Engineer: This site on bacterial carboxymethylenebutenolidase poses a mixed chemical problem: a binder has to cover oily helix and strand side chains while accommodating the charged ones beside them. Our binder is a nanobody, numbered sequentially along its chain.

The target sequence is MVSFHGLLHSPENVSVVKPIRTKILALHGYEDPMVPVSQVTAFENEMTNAHADWQVHVYGNTKHAFTNPQANDPNLGTVYNNVADKRSWVTMKSFFEEIFKT

The starting nanobody is EVQLVESGGGLVQAGGFLRLSCELRGSTSSPTIDAWFRQAPGKEREFVAGMFSNGEKLEFVKGRFTISRDNAKSTVYLQMSSLKPEDTAIYFCARVLITLSGGFLKPQFYWGRGTQVTVSS

Folding the sequences together gives this model.
């Protein structure tokens, strides 16, 4: 299933009942103030070194929490973006279709 | 926190019909996929059907199994028709909590205990 290094730690007390797979999809807002470009690059390098099946999809003019219609805090950089929301949904659906077939 | 309770399994003749139910206890504001998987003896668990929170469906047993949801009852259904002995399996309900926040997808899976479906020839 989908996981991101650097933002997710394996919770020591969480028992995951059989994840589907470890394919990785990242849907990233280019202007997300919480995720600097260097952090994205470091993630991509780490995934490559781990021989992971990974993808990073980047959306221009898009900040944090861009798929949440309730996000409206520009000071925190959490802003809904309708266009990026719709585009990322199409990508996410395709990703799950692929995962569920295997 | 999130709990899933399956029901509706049982023994049925080939060619028959069965409707599985999954009650989803616990609330969430995150986007979800509510899904059915099955596992036959000695086989890997496989996806059967799922429904995204926006209502879009993925149905892998085309023409025979249909997923549906009643949001008022917090219940997801699998309508199974034209059943065959090879459909014999434990059927699991699952909920995947999905967060698309600033480009990071944080899926978390919750599974039911399963309900046995046995199709006799």
């Amino acid at each position: 299933m989908v996981s991101f290094h650097g933002l997710l730690h394996s919770p020591e007390n969480v028992s995951v009942v059989k994840p589907i797979r470890t394919k990785i999809l990242a849907l990233h807002g280019y202007e997300d103030p919480m995720v600097p470009v260097s952090q994205v690059t470091a993630f991509e390098n780490e995934m490559t070194n781990a021989h992971a099946d990974w993808q990073v999809h980047v959306y221009g003019n898009t900040k944090h929490a861009f798929t949440n219609p309730q996000a409206n805090d520009p000071n925190l950089g959490t802003v809904y973006n309708n266009v990026a929301d719709k585009r990322s949904w199409v990508t996410m659906k395709s990703f799950f279709e692929e995962i569920f077939k295997t | 926190e999130v709990q899933l309770v399956e029901s509706g399994g049982g023994l049925v003749q080939a060619g028959g019909f069965l409707r599985l139910s999954c009650e989803l206890r616990g609330s969430t504001s995150s986007p979800t996929i509510d899904a059915w998987f099955r596992q036959a003896p000695g086989k890997e668990r496989e996806f059967v059907a799922g429904m995204f929170s926006n209502g879009e469906k993925l149905e892998f047993v085309k023409g025979r199994f249909t997923i549906s949801r009643d949001n008022a009852k917090s219940t997801v259904y699998l309508q199974m028709s034209s059943l065959k002995p090879e459909d014999t399996a434990i059927y699991f309900c699952a909920r995947v909590l999905i967060t698309l926040s600033g480009g990071f997808l944080k899926p978390q899976f919750y599974w039911g205990r399963g309900t046995q479906v046995t199709v006799s020839s």

How do they meet?

Analyst: All the structures and outcomes here are computed, and none is measured. The nanobody's framework residues Phe37, Phe47 and Phe60 gather around target Phe100. CDR2 lies along the target helix from Trp89 to Phe100, while CDR3 covers target Met92 and Phe96 and reaches the strand carrying Leu25 and Leu27.

Engineer: What do Ser101Pro and Phe104Ile do together in CDR3?

Analyst: The modelled interaction stays about the same. Binder Ser101 grazes target His64, Ala65 and Thr67, whereas proline grazes only His64. Position 104 trades target Phe4 and Leu7 for Met1, His9, Ser10 and Phe43. The pose moves, and binder Leu100 leaves target Thr67. Gains and losses may cancel, and the start remains the running best.

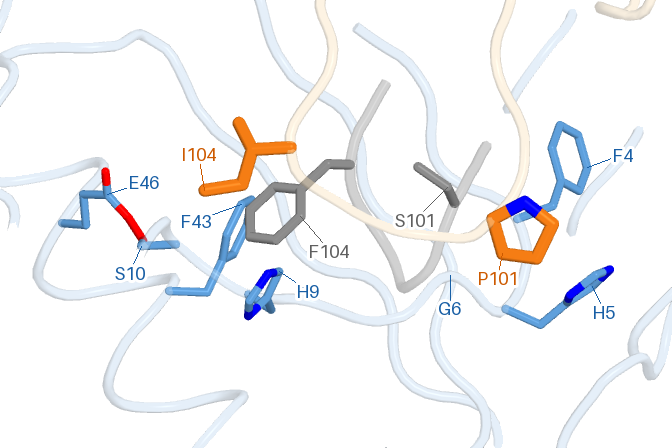
Phe104Ile and Ser101Pro near target Phe4, His9 and Phe43, with old side chains gray, new ones orange and target residues blue. These views use one predicted model apiece and draw its polar contacts as dashes; the text goes by what most predictions agree on, which may be fewer bonds.

Engineer: What about Asn54Tyr in CDR2?

Analyst: The modelled interaction gets weaker. Binder Asn54 rests against target Trp89, and with tyrosine the nanobody cannot be placed reliably. The larger ring may not fit beside the tryptophan.

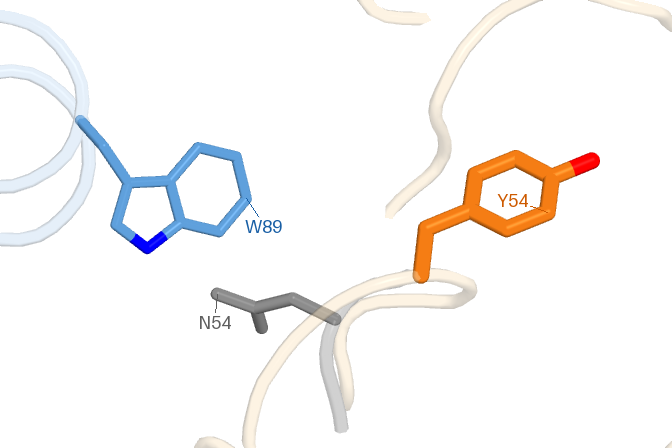
Asn54Tyr beside target Trp89.

Engineer: How does a CDR3 mutant with Ser101Glu, Gly103Ala, Leu105Arg and Pro107Thr fare?

Analyst: It weakens the modelled interaction and has no dependable pose. Beforehand, binder Gly103 makes a backbone hydrogen bond with target Leu27, and binder Leu105 sits among target Leu25, Met92 and Phe96. Burying arginine's charge there could be costly, but the four substitutions cannot be separated.

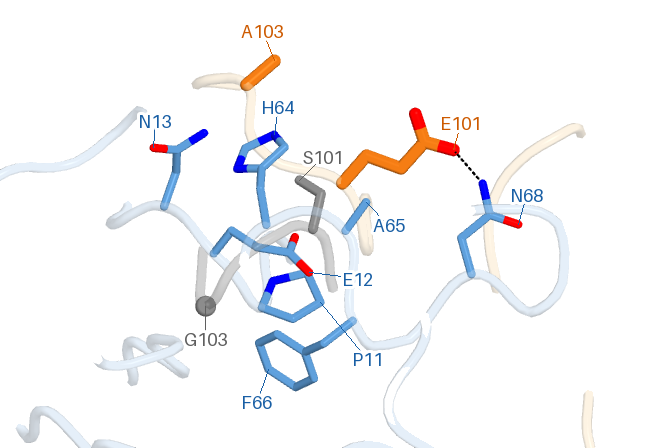
Ser101Glu and Gly103Ala with target Glu12, His64, Ala65 and Phe66.

Engineer: And Phe52Tyr in CDR2, with Ile98Leu, Phe104Ile and Lys106Gln in CDR3?

Analyst: The modelled interaction gets stronger, and all four enter the running best. In a shifted pose, binder Tyr52 keeps target Trp89 and Lys93 but gives up Met92 and Phe96, which position 98 still covers. Position 104 moves from target Phe4 and Leu7 to Phe43, position 106 has no lasting contact either way, and binder Leu100 loses target Thr67. These contacts do not explain the gain or single out a substitution.

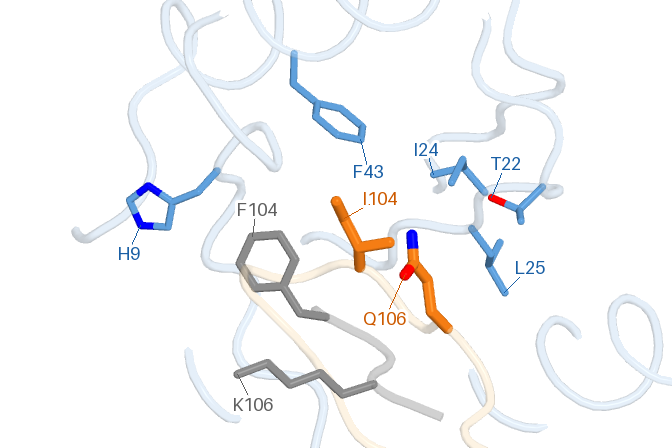
Phe104Ile and Lys106Gln with target Ile24, Leu25 and Phe43.

Engineer: What does Ser101Pro do alone on that background?

Analyst: It makes the modelled interaction weaker. Binder Ser101 has no persistent partner here, and proline only brushes target Ser3. The pose changes, bringing binder Tyr52 onto target Met92. Proline may restrict the loop's backbone while offering little in return.

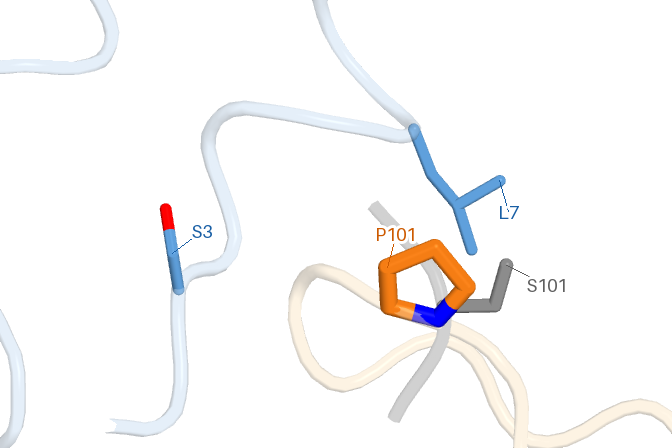
Ser101Pro near target Ser3 and Leu7.

Engineer: What happens with Leu58Ala in CDR2?

Analyst: The modelled interaction becomes much weaker, with no reliable placement. Binder Leu58 lies against target Glu97 and Phe100, and alanine's methyl group is probably too short to cover that part of the helix.

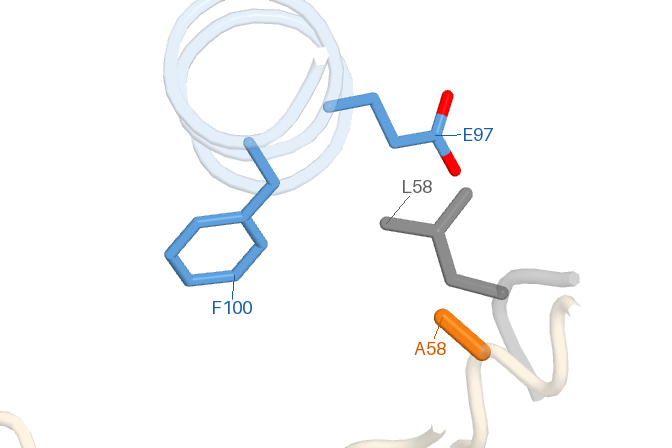
Leu58Ala beside target Glu97 and Phe100.

Engineer: And Leu58Met, paired with Leu100Val in CDR3?

Analyst: This pair gives a weaker modelled interaction. Methionine still reaches target Glu97 and Phe100, but valine loses the contact that binder Leu100 has with target His5. The nanobody shifts, and its Tyr52 gains target Met92. Either valine's shorter reach or methionine's flexibility could be responsible.

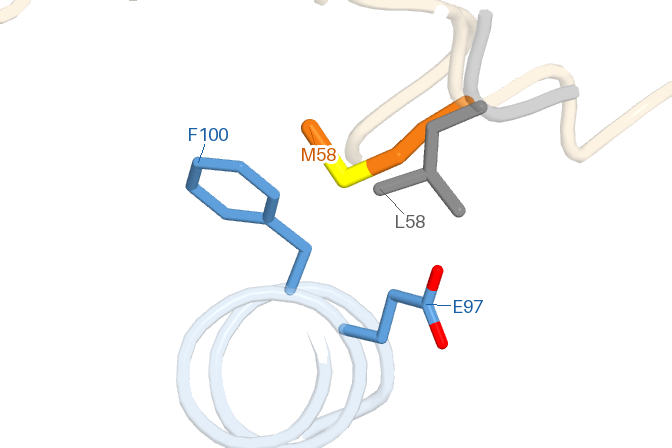
Leu58Met beside target Glu97 and Phe100.

Engineer: How about Phe109Asn in CDR3?

Analyst: The modelled interaction weakens sharply, and no trustworthy pose emerges. In the running best, binder Phe109 leans on target Phe100. A small polar amide is probably a poor replacement for a ring in that aromatic cluster.

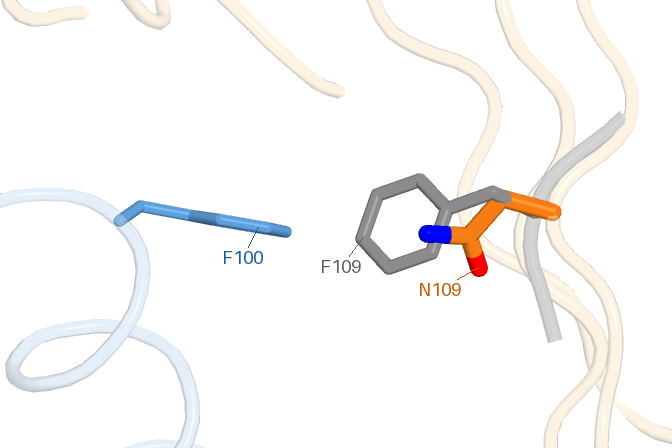
Phe109Asn beside target Phe100.

Engineer: What comes of Leu98Ile and Pro107Thr in CDR3?

Analyst: A stronger modelled interaction, so both join the running best. Position 98, back to its original isoleucine, still touches target Met92 and Phe96, and threonine meets Phe96 as proline does. With the partners unchanged, the cause is unclear, though side-chain shape or a freer backbone might improve the fit.

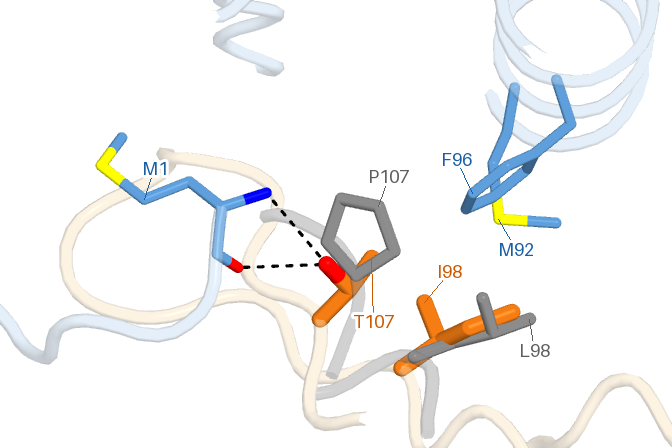
Leu98Ile and Pro107Thr with target Met1, Met92 and Phe96.

Engineer: What does Leu105Tyr do in the same loop?

Analyst: The modelled interaction gets far weaker. Binder Leu105 hydrogen-bonds through its backbone to target Leu25 and nestles among Leu25, Met92, Phe95 and Phe96. The mutant has no dependable pose, suggesting that this oily pocket accommodates a bulky, hydroxyl-bearing ring poorly.

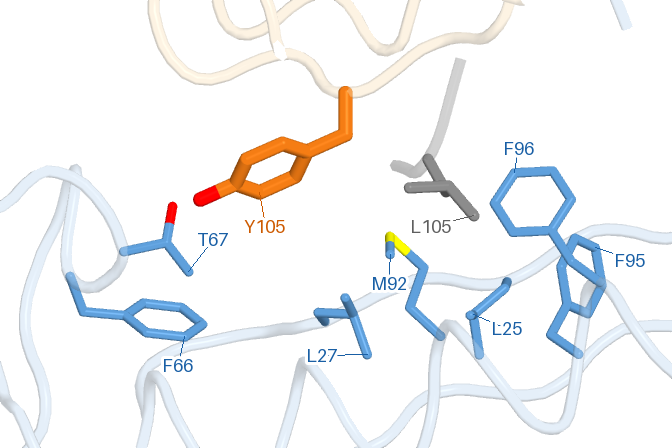
Leu105Tyr among target Leu25, Met92, Phe95 and Phe96.

Engineer: And Leu105Phe together with Tyr52Phe?

Analyst: Again the modelled interaction is much weaker. Binder Phe105 keeps target Leu25, Phe95 and Phe96 but loses Met92 and the backbone hydrogen bond. As the pose moves, binder Phe52 adds target Phe96 and binder Pro31 gains target Trp89. However, binder Glu56 loses its hydrogen bond to Trp89 and its packing against target Lys93, and binder Leu58 leaves target Phe100. The ring at 105 may push the interface out of register, although this mutant does not isolate it.

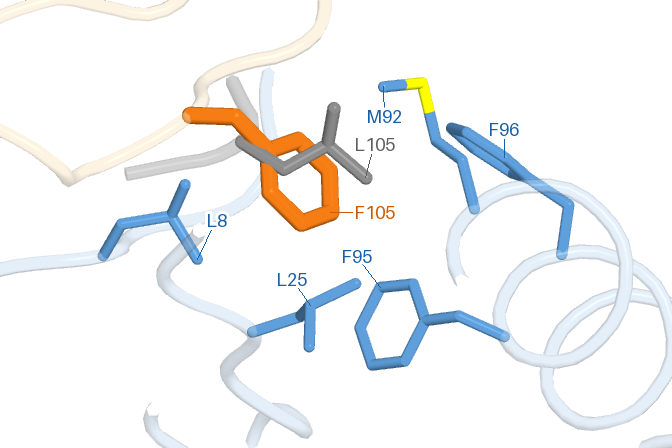
Leu105Phe among target Leu25, Met92, Phe95 and Phe96.

Engineer: How does Val96Ile in CDR3 fare?

Analyst: It strengthens the modelled interaction and is carried into the running best. Binder Val96 has no consistent contact, whereas isoleucine reaches target Phe100. The extra carbon plausibly fills space beside that ring, even though binder Ile33 loses target Phe100 and binder Asn54 loses target Trp89.

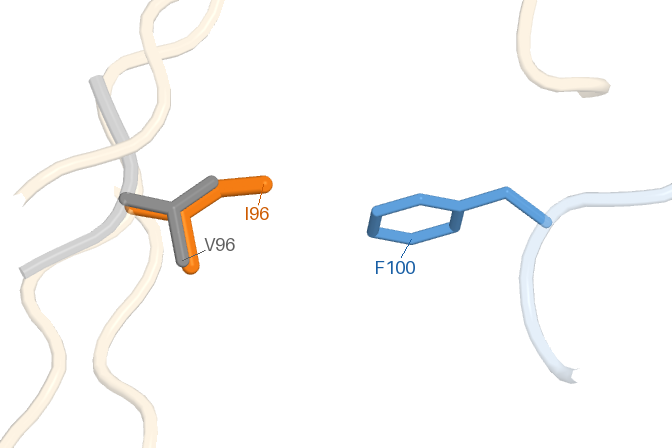
Val96Ile beside target Phe100.

Engineer: What about Ile98Val, Leu100Val, Gly103Pro and Ile104Tyr, all in CDR3?

Analyst: Together they leave the modelled interaction far weaker. The valines lose their predecessors' contacts, with target Met92 and Phe96 at position 98 and target Leu27 at position 100. Proline, which lacks a backbone NH, touches target Val35 but drops glycine's hydrogen bond to Leu27. Tyrosine keeps target Phe43 and exchanges Leu7 for Leu8 and Ala26. The altered pose restores helix contacts for binder Ile33, Tyr52 and Asn54, apparently too little compensation.

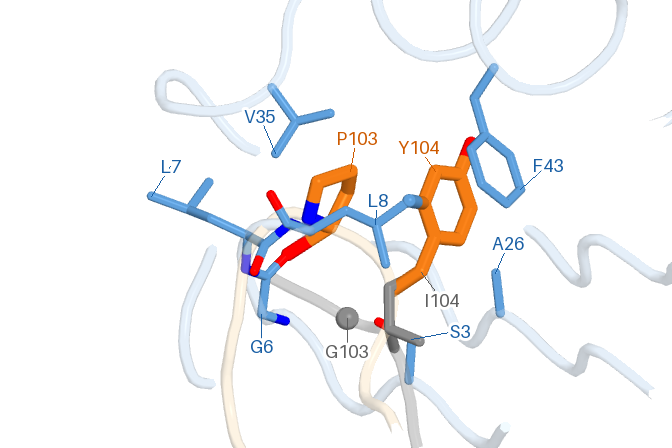
Ile104Tyr and Gly103Pro with target Leu8, Ala26, Val35 and Phe43.

Engineer: And Gly103Val with Ile104Tyr?

Analyst: The modelled interaction comes out weaker. Valine preserves the backbone bond to target Leu27 and adds Ala26, His28 and Val35, while tyrosine keeps target Phe43 and swaps Leu7 for Leu8. The contacts do not account for the decline. Loop strain or a poorly accommodated tyrosine is possible.

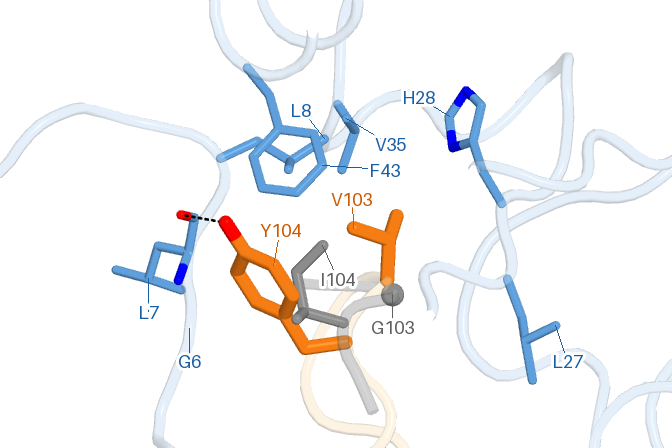
Ile104Tyr and Gly103Val with target Leu8, Leu27, His28, Val35 and Phe43.

Engineer: What happens with Glu56Pro in CDR2 and Leu105Met in CDR3?

Analyst: They greatly weaken the modelled interaction, leaving no reliable pose. Binder Glu56 hydrogen-bonds to target Trp89 and forms a salt bridge with Lys93, and proline's side chain can do neither. Methionine stays oily but lacks leucine's branched shape for the pocket beside target Phe95. Either change could matter.

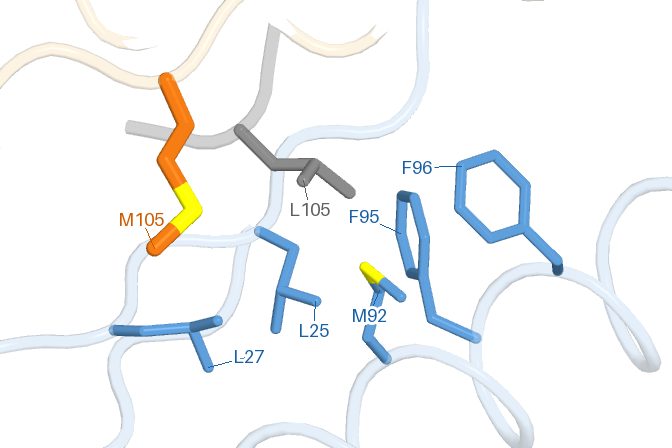
Leu105Met among target Leu25, Met92, Phe95 and Phe96.

Engineer: How about Leu58Phe, Ile104Leu, Leu105His and Thr107Asn?

Analyst: This mutant's modelled interaction is much weaker, and its placement is uncertain. The replaced residues all touch hydrophobic parts of the target: 58 at Phe100, 104 at Leu7 and Phe43, 105 in its pocket, and 107 at Phe96. A polar histidine in that pocket is a plausible cause, but it is not isolated.

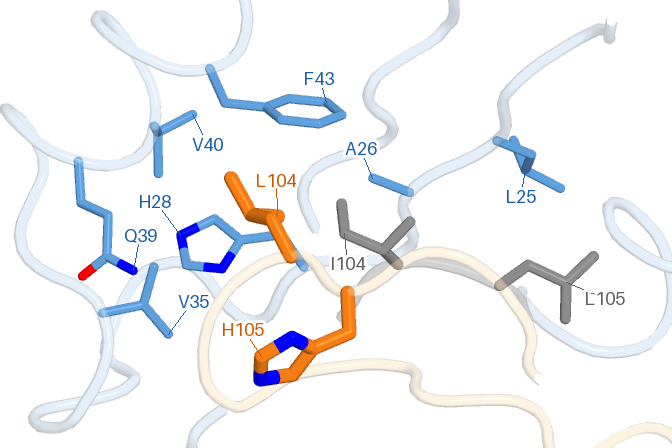
Ile104Leu and Leu105His with target Leu25, Ala26, Val35 and Phe43.

Engineer: What does Glu56Asp do in CDR2?

Analyst: The modelled interaction gets stronger, making this the running best. Aspartate keeps the hydrogen bond to target Trp89, along with the packing and salt bridge at Lys93. Binder Ile33, Tyr52 and Asn54 regain target Phe100, Met92 and Trp89, respectively. The shorter acid may let CDR2 settle closer to the helix.

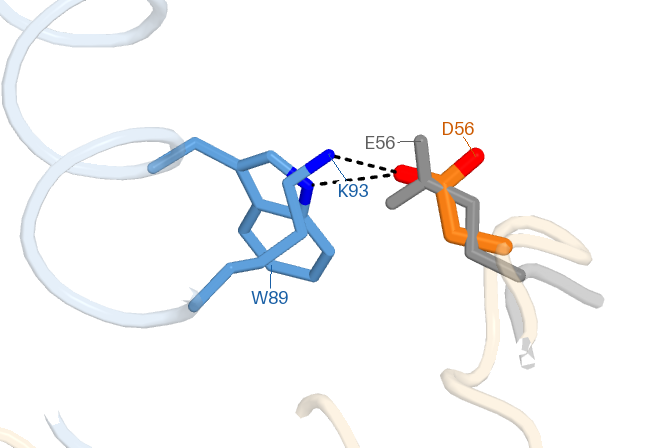
Glu56Asp beside target Trp89 and Lys93.

Engineer: Which design is best overall?

Analyst: The one carrying Phe52Tyr, Glu56Asp, Val96Ile, Phe104Ile, Lys106Gln and Pro107Thr. Its modelled interaction is far stronger than the starting nanobody's, and its interface is predicted with confidence.

Its sequence is EVQLVESGGGLVQAGGFLRLSCELRGSTSSPTIDAWFRQAPGKEREFVAGMYSNGDKLEFVKGRFTISRDNAKSTVYLQMSSLKPEDTAIYFCARILITLSGGILQTQFYWGRGTQVTVSS

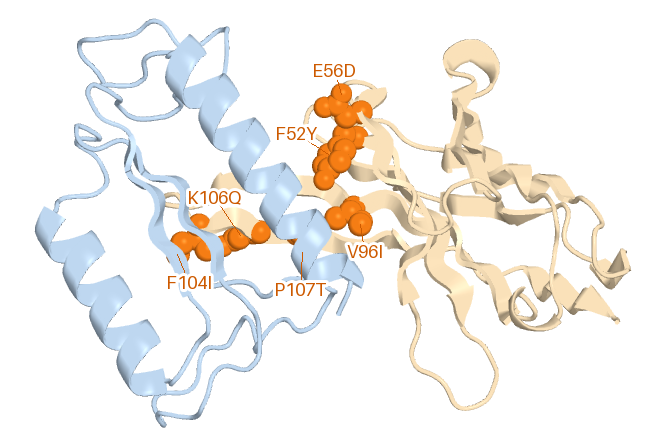
The whole final complex, with the target pale blue, the binder pale orange and side chains that differ from the start as orange spheres.

Engineer: So what does this target want from a binder?

Analyst: The predictions favor closely fitted hydrophobic cover for the helix. Binder Ile33, Leu58, Ile96 and the framework phenylalanines surround target Phe100, while binder Ile98 and Leu105 cover target Met92 and Phe96. At the polar edge, they favor a short acid at binder position 56, facing target Trp89 and Lys93. Along the strand, the favored design has backbone hydrogen bonds from binder Gly103 and Leu105 to target Leu27 and Leu25, with binder Ile104 against target Phe43.

They disfavor trimming binder Leu58 to alanine, replacing Phe109 with asparagine, or putting tyrosine at 54 or proline at 101. Every mutant that replaces binder Leu105, Gly103 or Leu100 has a weaker modelled interaction, although only Leu105Tyr appears alone. Added bulk or extra contacts are no guarantee here, and the clearest single gains in predicted binding come from keeping a side chain's chemistry and adjusting its length by one carbon.